# Mutating a helical minibinder against phosphoribosyl-AMP cyclohydrolase

This site on a gammaproteobacterial phosphoribosyl-AMP cyclohydrolase posed a problem of mixed chemistry. Its helices and loops offered a few hydrophobic side chains among many charged and polar ones, and a binder had to cover the former without stripping the latter of water and leaving them unpaired. All structures and outcomes here were computed, not measured.

Target sequence: MAINETDVKLFVDSWKQGVLDIKNVYDNKGDYQEQASKFLKTHYLFETESVLFKPTLTREEIFRNSFDRALSYFIGGDIDEDKGFAIQEWKSIDTDQINILIEDELIIAMGILSFKSDEVLKVAFTFMLKESNSNLKIKVHHSSLIK

Starting binder, 67 residues: MSPIDEVIEEVEEISEEASDRLQEIIKELQENGESDETVGAVARLQADLRDKQYPILFRLVRARDAQ

Folding the sequences together gives this model.
Amino acid sequence: MAINETDVKLFVDSWKQGVLDIKNVYDNKGDYQEQASKFLKTHYLFETESVLFKPTLTREEIFRNSFDRALSYFIGGDIDEDKGFAIQEWKSIDTDQINILIEDELIIAMGILSFKSDEVLKVAFTFMLKESNSNLKIKVHHSSLIK
Amino acid sequence: MSPIDEVIEEVEEISEEASDRLQEIIKELQENGESDETVGAVARLQADLRDKQYPILFRLVRARDAQ
């Protein structure tokens, strides 16, 4: 079965819910470190392949190309600038726009997410995805703020 | 609406209902003074159930589109 646009949209929904689930576990004083580890294993190819990741809010250590460095971005850790993106006060995440390119093995989603709290953070993102055991996972992730 | 569309909707409804009920349970456990470990484990269960539903939804959508 070839990957189609519906599969990519469902992946983006899974990713958005995964971020919100980390927050929910954190708010309820659960093991959010283990939850974030699971989120990364589910959505990114870190366990089996090289991953390139440029998160939205990094300023000093721009790229988070390893599991531990990506984990630090999402929940905080050894990297001083990391406040934990997933444990901020996000209440919802909306897909404002999504553009999908599928050409043979090339699967790319590029769009806009709105992270909503008392304020809205708009983010332009690119996911390059690969199929792994009937699921999609991120090979390349680049994101930036929209001004 | 196809029979597969109906199953997709049922899976989504069951998942949403389960999540809502688990959130109610979390609140009740907190009000009863249960440990952070217990409350947190229920929050982790809630997330795990969502993680398990997505592979099922992927399979259902692909089966529907293959018709």

The binder met the target mainly through its second helix, which held every mutated position except 23 and 26, both in the first. Each design was made from the best design so far and compared with it.

## 1. Positions 23, 50 and 54

Mutating glutamine 23 to histidine, arginine 50 to threonine and tyrosine 54 to leucine gave a large loss in predicted binding. Binder Arg50 had formed a salt bridge with target Asp21, Tyr54 had rested against target Asp13 and Ser14, and Gln23 had grazed target Asn24. The mutant could not be placed reliably, leaving no single mutation to blame, and the starting design stayed.

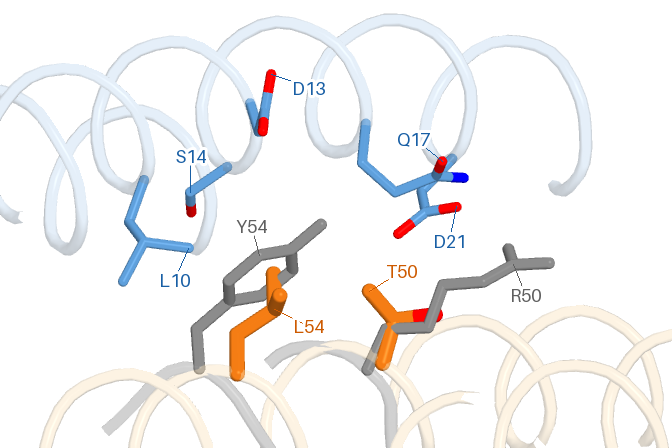
Tyrosine 54 to leucine and arginine 50 to threonine near target Asp13, Ser14 and Asp21, with old side chains gray, new ones orange and target residues blue. In every panel, a dashed line is a polar contact in that particular model; the text follows the consensus of the predictions, so the two can differ.

## 2. Positions 44, 47 and 50

With arginine 44 to tyrosine, alanine 47 to histidine and arginine 50 to serine, predicted binding fell steeply. Binder Arg44 had hydrogen-bonded to target Gln35, while Ala47 and Arg50 had met target Asp21. No dependable complex emerged. Crowding by the rings or loss of the salt bridge might have contributed, and all three mutations were dropped.

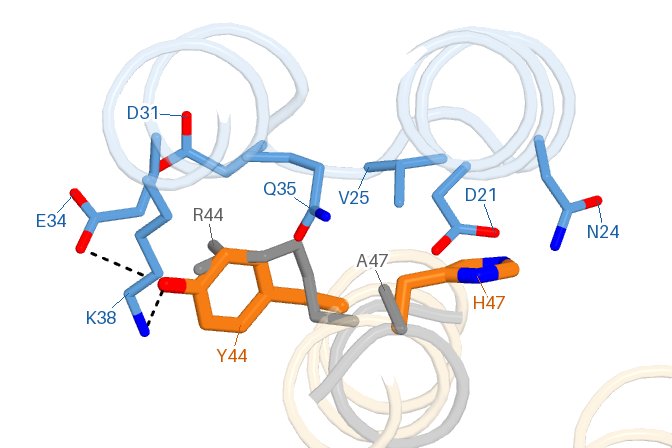
Arginine 44 to tyrosine and alanine 47 to histidine near target Asp21, Val25 and Gln35.

## 3. Position 58

In the presence of phenylalanine 58 to asparagine, modelled binding appeared diminished. The ring had lain against target Asp7 and Leu10, which asparagine hardly reached, and binder Arg62 lost its hydrogen bond to the target's Met1 backbone. A small amide probably covered this patch poorly, and phenylalanine stayed.

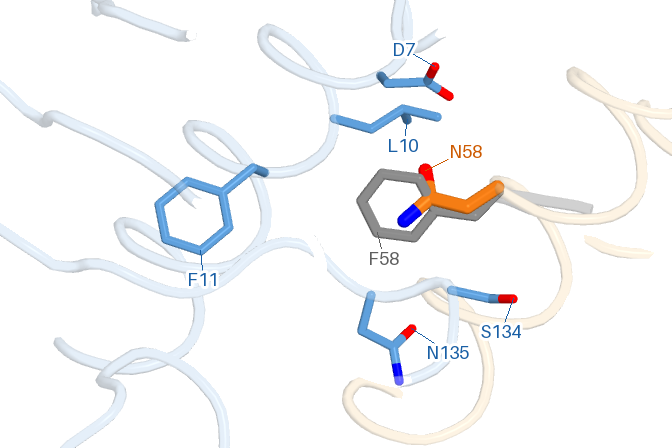
Phenylalanine 58 to asparagine beside target Asp7 and Leu10.

## 4. Position 44

The predicted outcome for arginine 44 to asparagine was a gain. Arginine had stretched across target Val25, Glu34 and Gln35; asparagine instead met the target loop at Gly30 and Asp31, hydrogen-bonding to the Asp31 backbone. Target Gln35 picked up binder Ala47 and Asp51 as partners. The shorter side chain apparently let this region settle differently, and it was carried forward.

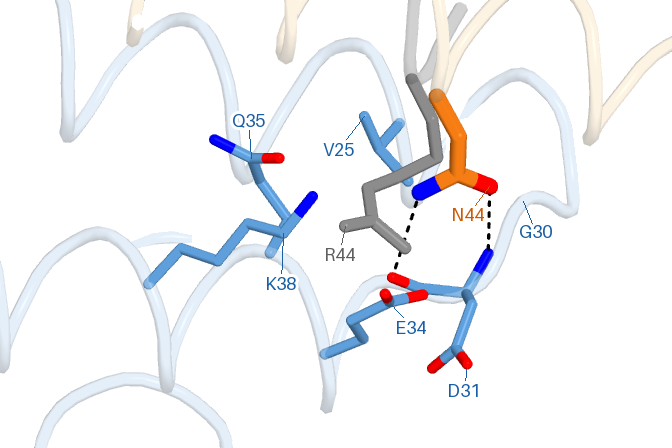
Arginine 44 to asparagine near target Gly30, Asp31 and Gln35.

## 5. Position 44

Asparagine 44 to histidine sent predicted binding sharply downward. Histidine retained the bond to the target's Asp31 backbone and added one to target Gln35, but binder Ala47 and Asp51 lost their contacts with that glutamine. The backbone bond alone was evidently insufficient, and the ring may have disturbed its neighbors. Asparagine remained.

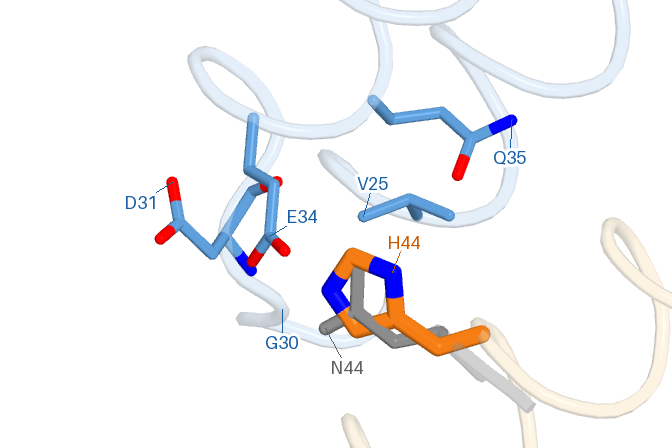
Asparagine 44 to histidine near target Val25, Asp31 and Gln35.

## 6. Position 47

With alanine 47 to aspartate, modelled binding appeared greatly diminished. The methyl group had fitted against target Asp21 and Gln35, whereas the mutant had no trustworthy placement. A larger, negative side chain beside that aspartate probably brought both crowding and repulsion. Alanine was retained.

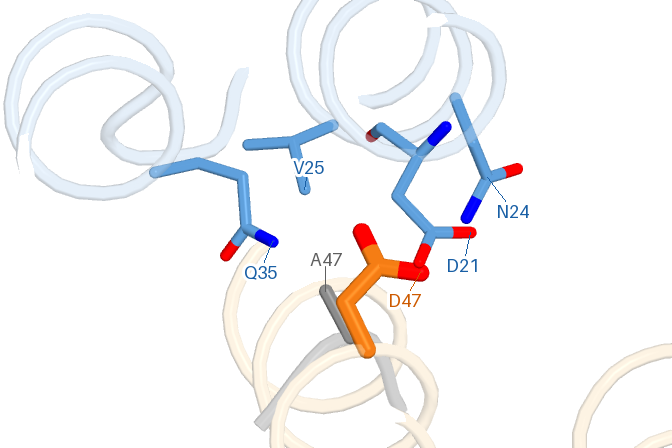
Alanine 47 to aspartate beside target Asp21 and Gln35.

## 7. Position 57

Leucine 57 to methionine was a wash for predicted binding. Both side chains only brushed target Leu10, although binder Tyr54 gained contact with target Asn135. Similar size and hydrophobicity plausibly made them interchangeable, and leucine stayed.

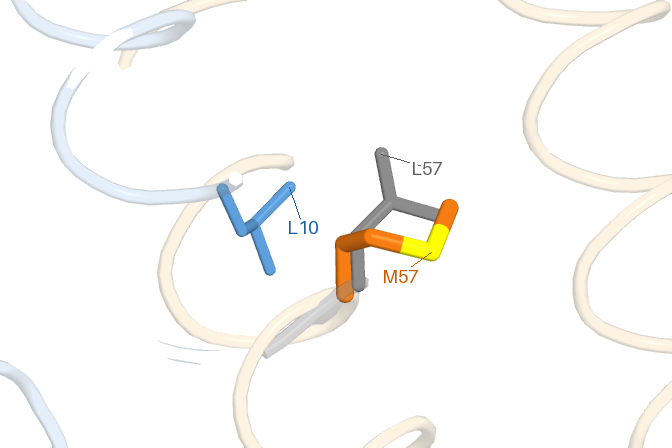
Leucine 57 to methionine beside target Leu10.

## 8. Position 57

Leucine 57 to tryptophan moved predicted binding downward. The indole made fuller contact with target Leu10, but binder Tyr54 lost touch with target Leu10 and Phe11. The bulky ring may have gained its contact at a neighbor's expense, and it was not kept.

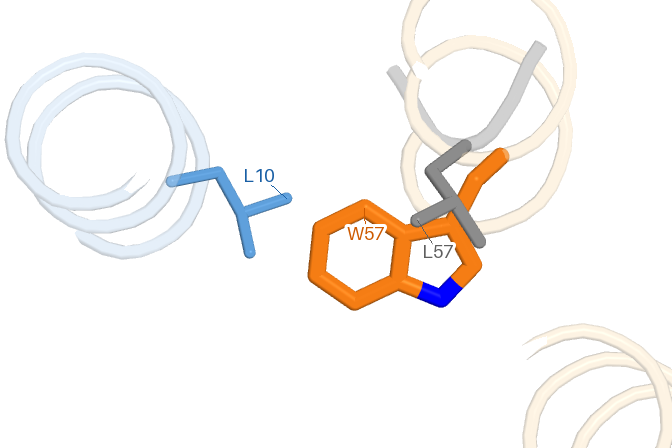
Leucine 57 to tryptophan beside target Leu10.

## 9. Position 50

In the presence of arginine 50 to asparagine, modelled binding appeared enhanced. Asparagine still lay against target Gln17 and Asp21, with a hydrogen bond to Asp21 replacing the salt bridge. Binder Tyr54 shifted toward target Asp13 and Gln17, and binder Leu57 closed onto target Leu10. A compact donor seemed to seat the helix better, and it was adopted.

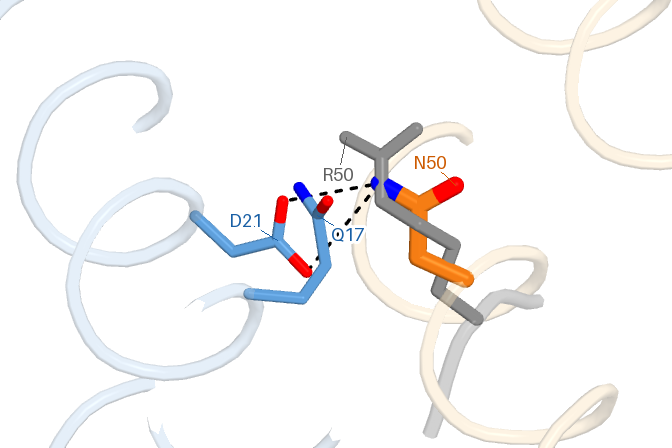
Arginine 50 to asparagine beside target Gln17 and Asp21.

## 10. Positions 23, 57 and 66

Glutamine 23 to glutamate, leucine 57 to alanine and alanine 66 to serine together produced a large predicted loss. Position 57 drew away from target Leu10 and position 66 from target Met1, while position 23 remained marginal near target Asn24. Thinner hydrophobic contact or the added charge could have mattered, and the set was discarded.

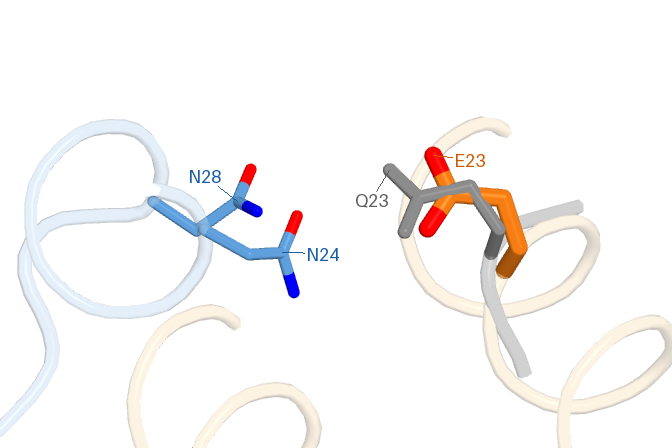
Glutamine 23 to glutamate near target Asn24 and Asn28.

## 11. Position 57

Leucine 57 to alanine alone lowered predicted binding, though less than the triple mutation had, implicating at least one of the other two as well. Alanine still touched target Leu10, so the contacts did not explain the drop, though a methyl group would bury less surface. Leucine stayed.

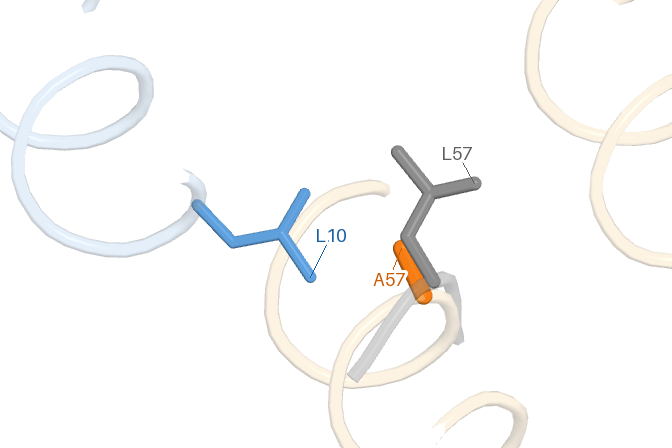
Leucine 57 to alanine beside target Leu10.

## 12. Position 65

With aspartate 65 to arginine, modelled binding appeared enhanced. Aspartate had hydrogen-bonded to target Asn4. Arginine preserved that bond, reached the target's Met1 and Ala2 backbone, and formed a salt bridge with target Asp7. Length and positive charge both seemed to suit the target's N-terminal region, and the mutation was kept.

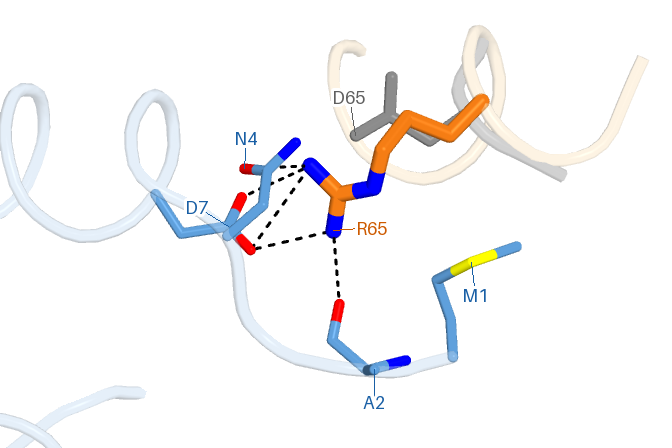
Aspartate 65 to arginine near target Met1, Ala2, Asn4 and Asp7.

## 13. Positions 46, 51 and 55

The predicted outcome for glutamine 46 to arginine, aspartate 51 to methionine and proline 55 to lysine was a gain. Position 46 traded a hydrogen bond to target Asn24 for a salt bridge with target Asp21. Methionine gave up a bond to target Gln35, but removed a negative charge near Asp21 and lay against target Lys38 and Thr42. Lysine, like proline, scarcely met the target, though replacing proline may have steadied the helix. Their contributions could not be separated, and all three went forward.

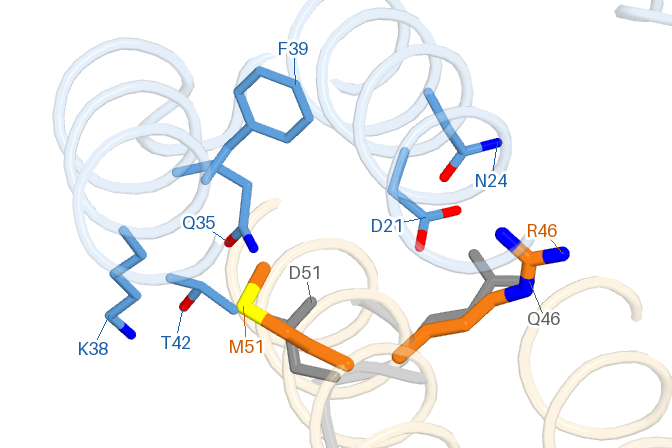
Aspartate 51 to methionine and glutamine 46 to arginine near target Asp21, Lys38 and Thr42.

## 14. Position 26

Isoleucine 26 to leucine left predicted binding essentially level. Leucine reached target Asn28, which isoleucine had only skimmed, and binder Ala43 regained contact there too. These additions apparently counted for little, so isoleucine stayed.

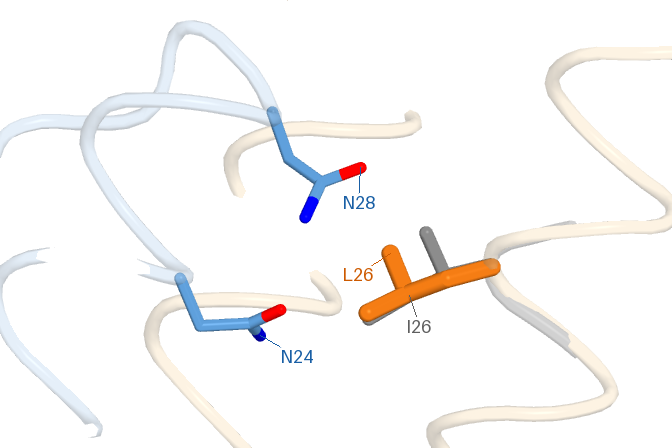
Isoleucine 26 to leucine near target Asn24 and Asn28.

## 15. Position 43

With alanine 43 to glycine, modelled binding appeared diminished. Contact with target Val25 faded, and the binder also lost its Arg46 salt bridge, Gln23 hydrogen bond and Leu57 packing. Glycine removed a methyl group and may have loosened the helix. Alanine remained.

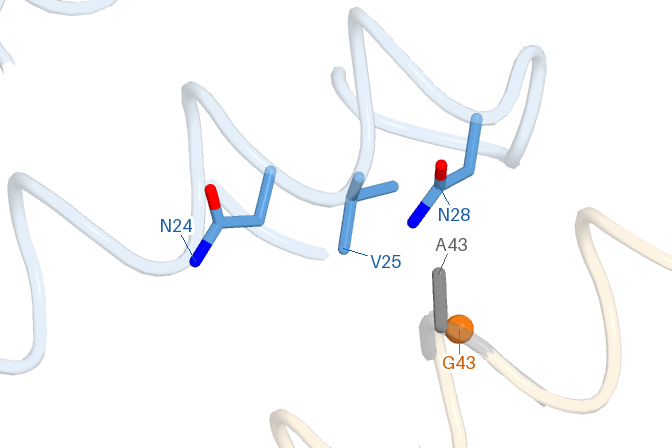
Alanine 43 to glycine near target Val25 and Asn28.

## 16. Position 55

Lysine 55 to glutamate was a wash in the prediction. Lysine had glancing contact with target Thr42 and Asn135, glutamate only with Asn135. Tolerance of the reversal suggested that lysine's charge had contributed little to the earlier gain. Lysine stayed.

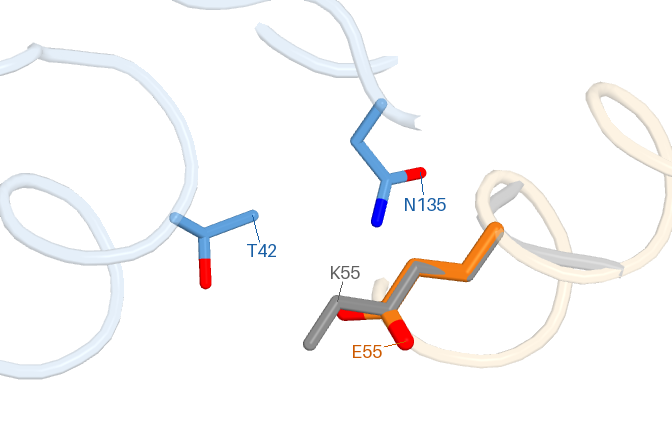
Lysine 55 to glutamate near target Thr42 and Asn135.

## 17. Position 62

Arginine 62 to glutamine moved predicted binding in neither direction. Glutamine gave up the salt bridge with target Glu131 and the bond to the target's Met1 backbone, while binder Ala66 gained contact with Met1. Those polar interactions seemed dispensable, perhaps because water could replace them. Arginine was retained.

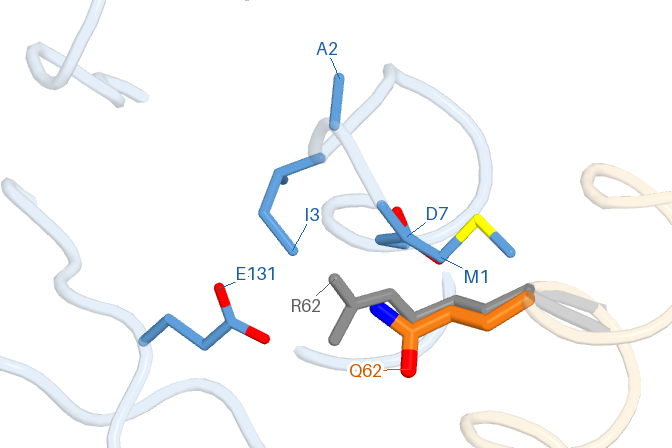
Arginine 62 to glutamine near target Met1, Asp7 and Glu131.

## What the predictions favored

Design 13 was the best overall, with a confidently modelled interface and far better predicted binding than the start. It carried the new residues Asn44, Arg46, Asn50, Met51, Lys55 and Arg65.

Final sequence: MSPIDEVIEEVEEISEEASDRLQEIIKELQENGESDETVGAVANLRADLNMKQYKILFRLVRARRAQ

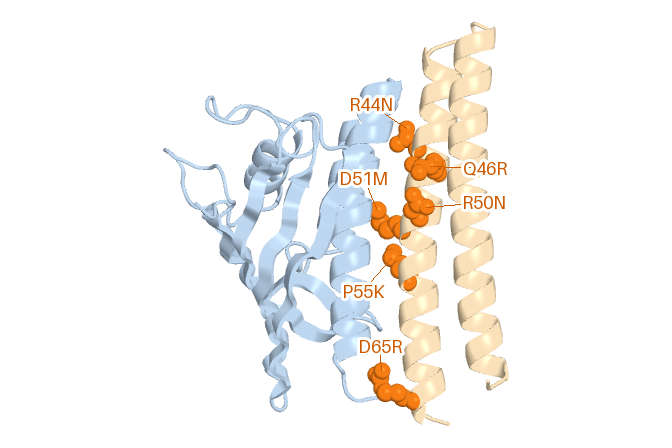
The final complex, with the target pale blue, the binder pale orange and side chains that differ from the start as orange spheres.

The predictions favored compact side chains along the binder's second helix: alanine at 43 against target Val25, alanine at 47 against target Asp21 and Gln35, and asparagines at 44 and 50 bonding to the target's Asp31 backbone and Asp21. Farther along, they favored phenylalanine at 58, a medium-sized hydrophobe at 57 against target Leu10, and arginine at 65 facing target Asp7. Arg46 and Met51 were supported only as part of a group, and Tyr54 was never tested alone. Positions 26, 55 and 62 tolerated the substitutions tried.

The choices to avoid, on these predictions, were glycine at 43, histidine at 44, aspartate at 47, a small polar residue at 58, and either extreme of size at 57.